A tyrosine, set in a loop between an arginine and an aspartate, marks the binding site on this target, a DUF523 domain-containing protein from Campylobacterota. The structures and outcomes described here were computed rather than measured, so any effect on binding, however believable, remains a prediction.

Target sequence: MKKAMISECMLGVACRYDGKSKPLDEKILEKLKEKYELIPFCPESFSLPTPRPPARFIGDRIIDINGIDKTAEFLAGAREALRICKENNIKIFIGKEKSPSCGVKKTSAYVNGCECKCDAPGFTSKLLKEEGIELISEWDLSS

Starting design, a 79-residue minibinder: DRLMDLINKNRNMLIEIKKARKISKSKSNKRKFMNLAIRTMKLIEKLKIERMKNIDEARFYELWGEFDDILDEYSDVQQ

Modelled complex:
Amino acid sequence: MKKAMISECMLGVACRYDGKSKPLDEKILEKLKEKYELIPFCPESFSLPTPRPPARFIGDRIIDINGIDKTAEFLAGAREALRICKENNIKIFIGKEKSPSCGVKKTSAYVNGCECKCDAPGFTSKLLKEEGIELISEWDLSS
Amino acid sequence: DRLMDLINKNRNMLIEIKKARKISKSKSNKRKFMNLAIRTMKLIEKLKIERMKNIDEARFYELWGEFDDILDEYSDVQQ
Repeated sequence: MKKAMISECMLGVACRYDGKSKPLDEKILEKLKEKYELIPFCPESFSLPTPRPPARFIGDRIIDINGIDKTAEFLAGAREALRICKENNIKIFIGKEKSPSCGVKKTSAYVNGCECKCDAPGFTSKLLKEEGIELISEWDLSS
Repeated sequence: DRLMDLINKNRNMLIEIKKARKISKSKSNKRKFMNLAIRTMKLIEKLKIERMKNIDEARFYELWGEFDDILDEYSDVQQ
């Protein structure tokens, strides 16, 4: 069975910045488990506490709502995701959309001083794609 | 005052939602924007109540998350 890394919060793990999860629909999750051995990982909670200040892209940097640069922490999480993928022969990452770390089609940013959901991959997703890992959006999962 | 800042973010969001509703050509999208406006108004009132309390960091991030969910839905309807 193929292995796929998946954003932990989509399995119901309360690892999001606000201490919540975003579980996938039960039917979708069951079909996913039939197709893949799922390897859960949260790049943000790897290097940052839960809960934590929400963070977004400003340009190439990740800045939290307190104005603190969290790029190094996001990079550490992204690098750990990549390390796990390489060590375990994982070629697929299933990402939580609009996440600044795990978004596939959309991420969260500041544009002109305003919060936005922007058409770009999150920090981890971008690194994994550059290293040849296939990204699958939560929006493209079917039951 | 970070709760007042969050209230003001939601007031700005409400303005944007009302503008989007007004110019939308889709009856379905107008309904979605109206529902989102009501949800935003409810959050503003909730935030005013929470501001009168001594809330901790975890509670503040939960409330920020409610704003973030509204922003997510606004982005989805806008497409």

The binder lay against the target mainly through its third helix. Its Tyr61 and Trp64 met a patch formed by the target's Tyr17, Ile65 and Pro51 to Pro54. Further along, its aspartates faced the target's Lys22, Lys98 and Lys117. Each round made changes to the incumbent, the best design up to that point.

Round 1 combined R2Q and K9M in the first helix with S75D in the third. Arg2 had no lasting contact, Lys9 formed a salt bridge with the target's Glu115, and Ser75 rested on the target's Lys117. The modelled interface improved greatly, and this variant became the incumbent. Gln2 hydrogen-bonded to the target's Asn66, while Met9 only grazed Glu115. Asp75 kept the Lys117 contact and formed salt bridges with the target's Lys98 and Lys106. A carboxylate among lysines is a plausible source of the gain, though no change was tested alone.

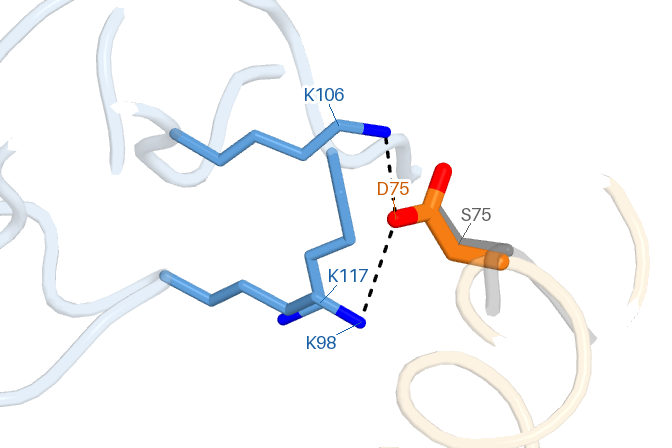
S75D beside the target's Lys98, Lys106 and Lys117, with the old side chain gray, the new one orange and target residues blue. Each close-up shows one of several predicted models, with close polar atoms joined by dashes; some don't hold up in repeat predictions, and the text doesn't count them.

Round 2 tried Y61N and F67Q, both in the third helix. Tyr61 had covered the target's Pro51, Arg52, Pro53 and Pro54, and Phe67 had leaned on its Glu115. The variant scored below the incumbent. The binder shifted to another pose, with Asn61 making no stable contact and Gln67 just reaching the target's Ile65. Aromatic rings stack well on prolines, and smaller amides probably could not supply the same surface.

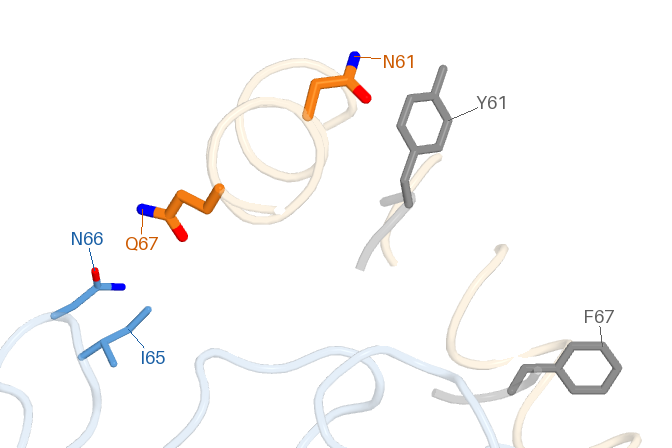
Y61N and F67Q with the target's Ile65 and Asn66, the old binder laid onto the new pose.

In round 3, G65F replaced a glycine that lightly touched the target's Tyr17 and Asp18, and D75A replaced the aspartate paired with its Lys98 and Lys106. The modelled interface deteriorated sharply, and no reliable pose emerged. Alanine cannot form salt bridges, and a ring may not fit where glycine sat, so either change could have been responsible.

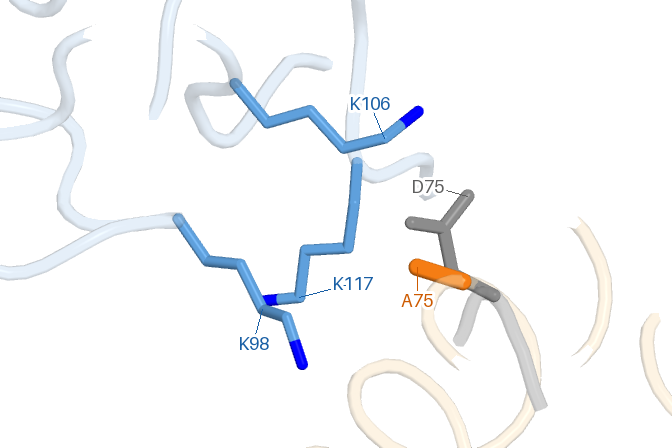
D75A with the target's Lys98, Lys106 and Lys117.

Round 4 paired F60Y with E62N. Phe60 had rested against the target's Ile65, and Glu62 had brushed its Asp18. This design scored far below the incumbent and could not be placed with confidence. An added hydroxyl might be unwelcome beside isoleucine, but the contacts do not explain so large a loss.

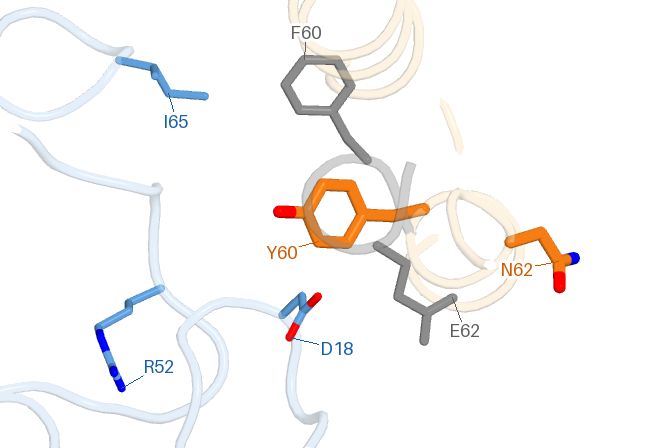
E62N and F60Y with the target's Asp18, Arg52 and Ile65, the variant laid onto the earlier design's pose.

Round 5 made L47I in the second helix and Q79Y at the binder's C-terminus. Leu47 had no regular contact with the target, and Gln79 only skimmed its Lys106. The variant scored above the incumbent and replaced it. Neither new residue held a contact, so the interface offers no explanation for the gain.

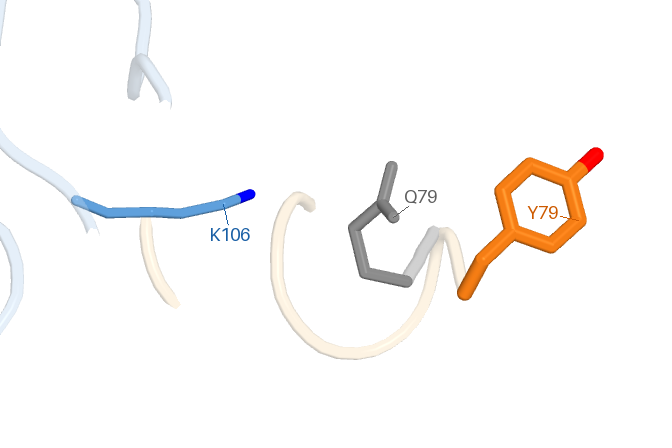
Q79Y with the target's Lys106.

Round 6 brought together Q2R, A58F and D76E. Gln2 had hydrogen-bonded to the target's Asn66, Ala58 had grazed its Pro51, and Asp76 had paired with its Lys98. The modelled interface deteriorated. Phe58 settled on Pro51 and Glu76 kept the salt bridge, but Arg2 lost the hydrogen bond, and the binder's Asp72 switched its salt bridge from Lys98 to the target's Lys117. These disturbances may have outweighed the added packing.

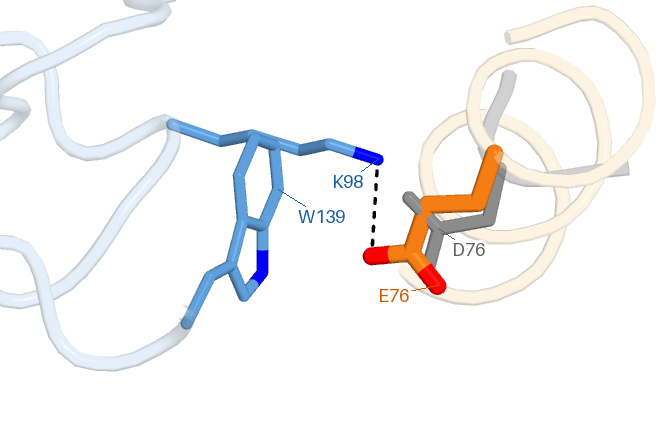
D76E with the target's Lys98 and Trp139.

The changes in round 7 were Y61V, E66F and D75E. Tyr61 had lain across the target's prolines, Glu66 had just reached its Lys20, and Asp75 had bridged its Lys98 and Lys106. The result fell far below the incumbent, with no dependable pose. Valine lacks tyrosine's flat face, and glutamate carries its charge further out than aspartate. Either could matter, as could the new ring at 66.

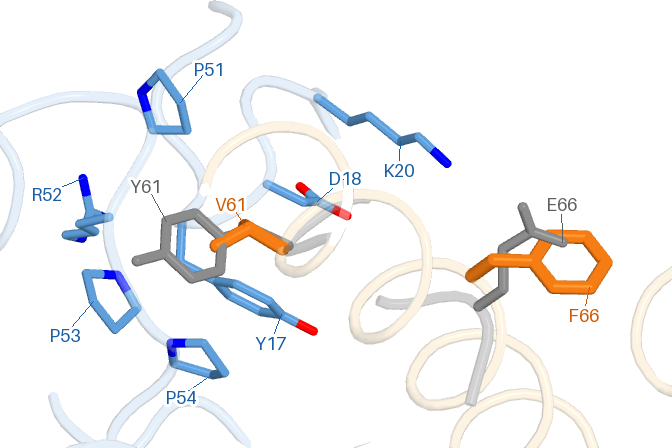
Y61V and E66F with the target's Tyr17, Asp18, Lys20 and Pro51 to Pro54.

Round 8 introduced E62L, D68H and L71A. Glu62 had lightly touched the target's Asp18 and Lys20. Asp68 had hydrogen-bonded to its Tyr17 and paired with its Lys117, while Leu71 had rested on Glu115 and Lys117. The modelled interface deteriorated severely, leaving the binder's position uncertain. Removing both a charge and a nonpolar side chain from the middle of the binding helix probably left the target's Lys117 poorly supported.

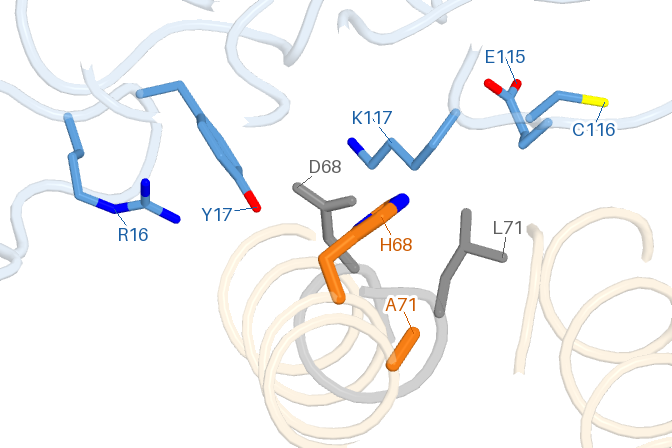
D68H and L71A with the target's Arg16, Tyr17, Glu115, Cys116 and Lys117.

Round 9 tested D69I and D75F. Asp69 had formed a salt bridge with the target's Lys22, and Asp75 with its Lys98 and Lys106. The variant scored far below the incumbent and yielded no trustworthy pose. Hydrophobic side chains can lie along a lysine's stem but cannot balance its charge, which likely accounts for the loss.

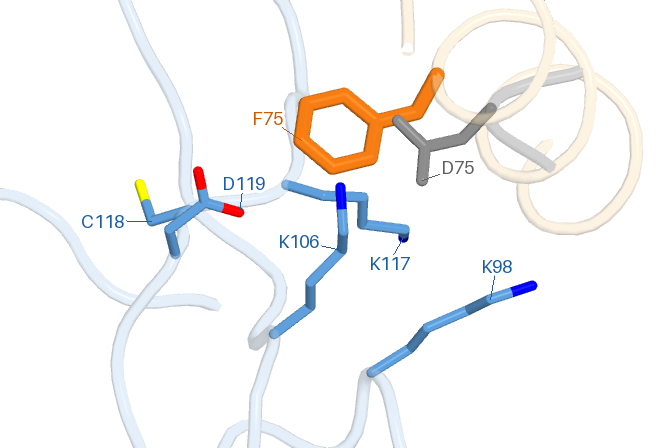
D75F with the target's Lys98, Lys106, Lys117, Cys118 and Asp119.

Round 10 joined W64Y to D76E. Trp64 had spanned the target's Tyr17, Pro54, Ile65 and Glu115, and Asp76 had paired with its Lys98. The modelled interface deteriorated markedly. Tyr64 kept the first three partners but met Glu115 through a hydrogen bond instead of packing, and Glu76 retained its salt bridge. Since D76E had accompanied a milder loss in round 6, the smaller ring is the likelier cause, though it was not isolated.

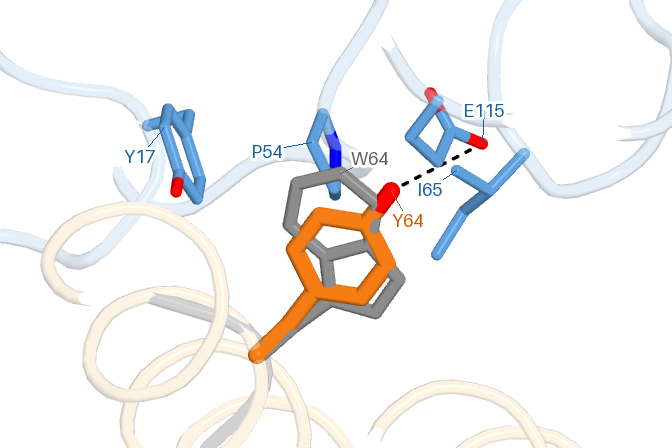
W64Y with the target's Tyr17, Pro54, Ile65 and Glu115.

Round 11 made E62Q and Y79Q. Glu62 had sat at the edge of the target's Asp18 and Lys20, and Tyr79 had no persistent partner. The design scored below the incumbent. Gln62 brushed only Asp18, and Gln79 grazed the target's Lys106. Lost attraction to Lys20 may have contributed, but such faint contacts explain little.

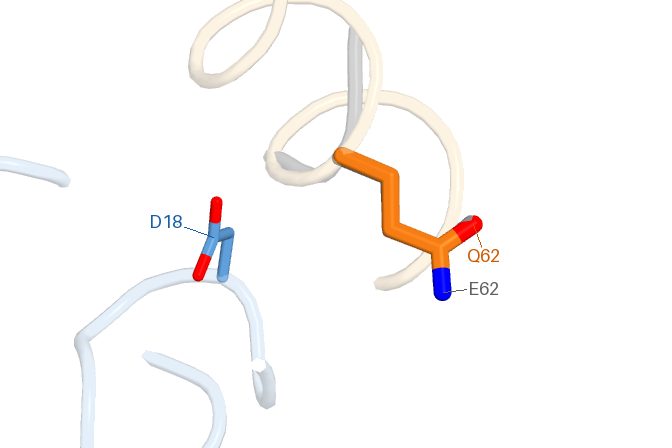
E62Q with the target's Asp18.

In round 12, Y61K replaced the ring on the target's proline-rich loop, and G65Q the glycine near its Tyr17 and Asp18. The variant came out far below the incumbent. The binder took a different pose, in which Lys61 skimmed the target's Lys20 and Gln65 lay against it and formed a hydrogen bond. That bond apparently could not make up for leaving the prolines uncovered.

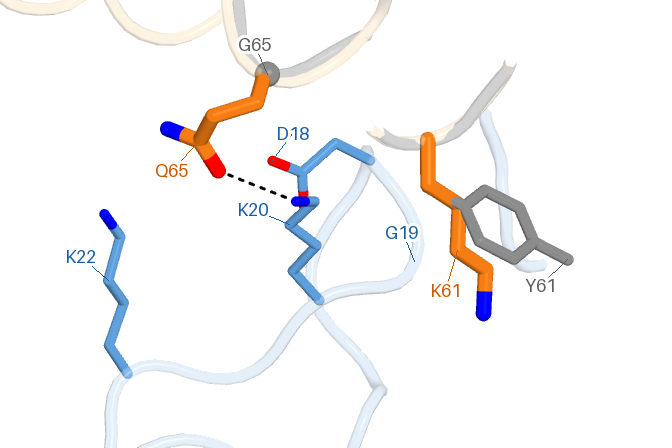
Y61K and G65Q with the target's Asp18, Gly19, Lys20 and Lys22, the old binder laid onto the new pose.

Round 13 combined F67Y, Y74L and Y79Q. Phe67 had leaned on the target's Glu115, while Tyr74 and Tyr79 had no lasting contacts. The modelled interface improved, and all three changes passed into the new incumbent. Tyr67 still rested on Glu115, Leu74 stayed clear of the target, and Gln79 brushed its Lys106 and Trp139. A hydroxyl may suit the polar surroundings of Glu115, but no new hydrogen bond appeared, and the source of the gain is unclear.

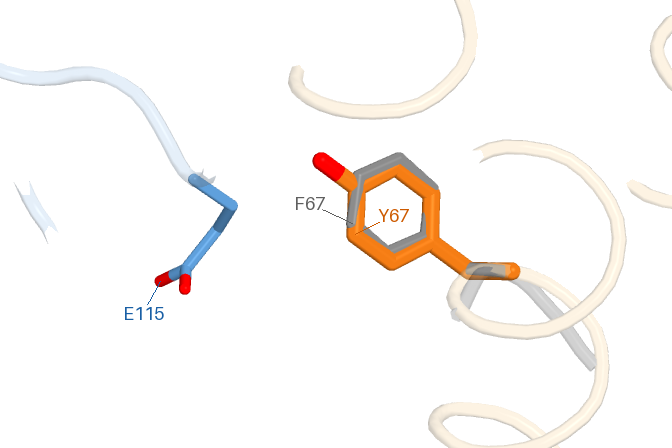
F67Y with the target's Glu115.

Round 14 tried D72W and D75Q. Asp72 had held the target's Lys98 through packing, a salt bridge and a backbone hydrogen bond, and Asp75 had bridged Lys98 and Lys106. The variant scored far below the incumbent. Trp72 spread over the target's Lys98, Lys106, Thr107, Ser108 and Lys117, while Gln75 hydrogen-bonded to the backbone of Glu115 and Lys117. Both positions lost their salt bridges, and the binder's Asp68 let go of the target's Tyr17. Broader contact seems to have been a poor substitute for charge pairing.

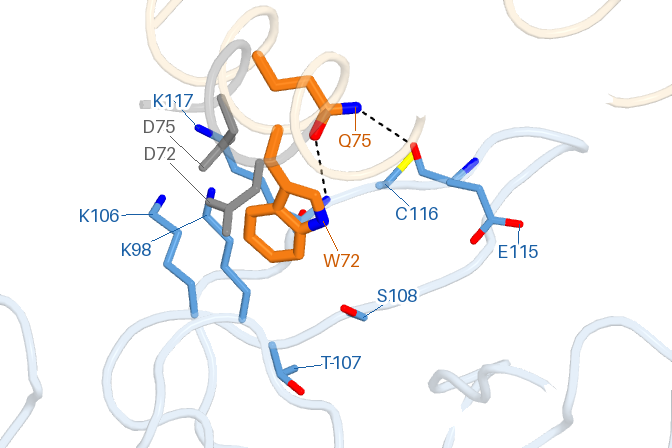
D72W and D75Q with the target's Lys98, Lys106, Thr107, Ser108 and Glu115 to Lys117.

Round 15 comprised F60I, E62D and D72N. Phe60 had touched the target's Ile65, Glu62 had grazed its Asp18 and Lys20, and Asp72 had engaged its Lys98. The modelled interface deteriorated. Ile60 lost contact, and Asp62 paired with Lys20 but came near the like charge of Asp18. Asn72 kept the packing and backbone bond and hydrogen-bonded to the target's Lys117, but gave up the salt bridge. Each change carried a plausible cost.

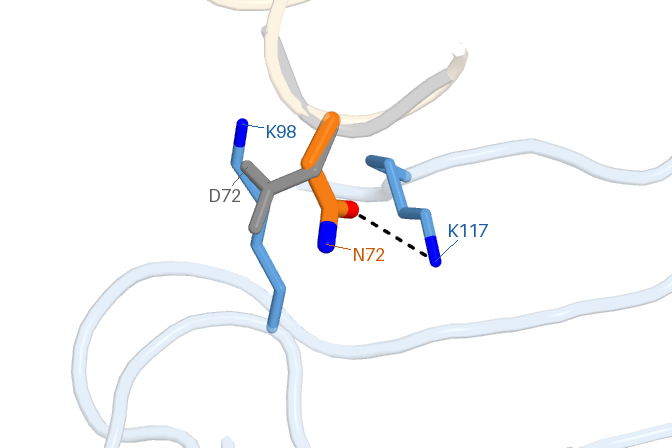
D72N with the target's Lys98 and Lys117.

Round 16 coupled E62D, again beside the target's Asp18 and Lys20, with D75H, at the aspartate bridging its Lys98 and Lys106. This design scored far below the incumbent. Asp62 paired with Lys20, while His75 lay on the target's Cys116 and Lys117 without salt bridges, and the binder's Asp72 traded Lys98 for Lys117 as its charge partner. E62D had been part of a smaller loss in round 15, which casts suspicion on the missing charge at 75.

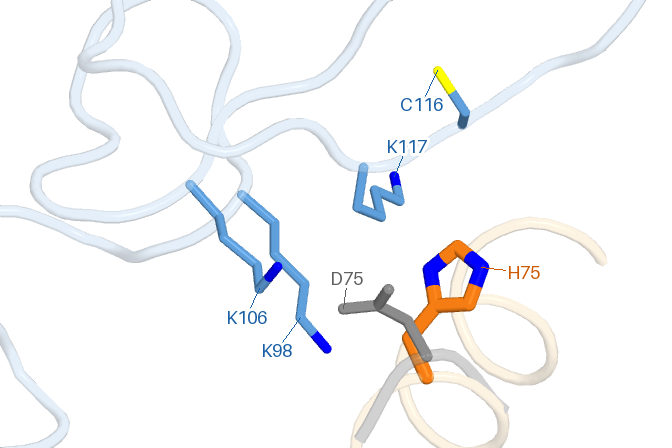
D75H with the target's Lys98, Lys106, Cys116 and Lys117.

Round 17 made E62H, W64H and D75K. Glu62 had bordered the target's Asp18 and Lys20, Trp64 had covered its Tyr17, Pro54, Ile65 and Glu115, and Asp75 had sat among its lysines. The modelled interface deteriorated steeply, and no pose was convincing. Histidine offers much less surface than tryptophan, and a lysine at 75 would probably be repelled by the target's own.

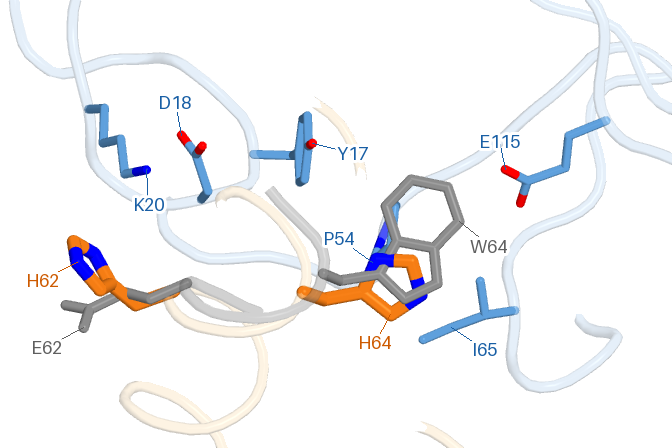
W64H and E62H with the target's Tyr17, Asp18, Lys20, Pro54, Ile65 and Glu115.

The best design was the incumbent from round 13, carrying R2Q, K9M, L47I, F67Y, Y74L and S75D. It scored far above the starting design, and its interface was predicted with confidence.

Final sequence: DQLMDLINMNRNMLIEIKKARKISKSKSNKRKFMNLAIRTMKLIEKIKIERMKNIDEARFYELWGEYDDILDELDDVQQ

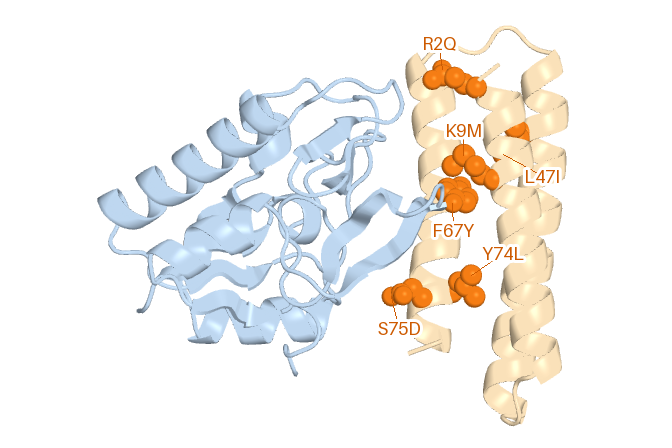
The whole final complex, with the target pale blue, the binder pale orange and side chains that differ from the start as orange spheres.

For this target, the predictions favor a helix that presents aromatic rings to one part of the site and short acidic side chains to the other. The preferred rings were Tyr61 on the target's Pro51 to Pro54, Trp64 across its Tyr17, Pro54, Ile65 and Glu115, Phe60 on its Ile65, and tyrosine or phenylalanine at 67 on its Glu115. The binder's Leu71 added nonpolar packing on Glu115 and Lys117, and its Gln2 a hydrogen bond to Asn66.

Among the acids, Asp68 served the target's Tyr17 and Lys117, Asp69 its Lys22, Asp72 and Asp76 its Lys98, and Asp75 both Lys98 and Lys106. Position 75 had the most consistent evidence, since every variant that replaced its aspartate, even with glutamate, scored far lower.

The predictions argue against smaller side chains at 61 and 64, neutral or positive residues in place of the aspartates, and bulk in place of the binder's Gly65. Changes always came in groups, so these preferences are inferences from recurring patterns, and they are weakest at positions tried only once.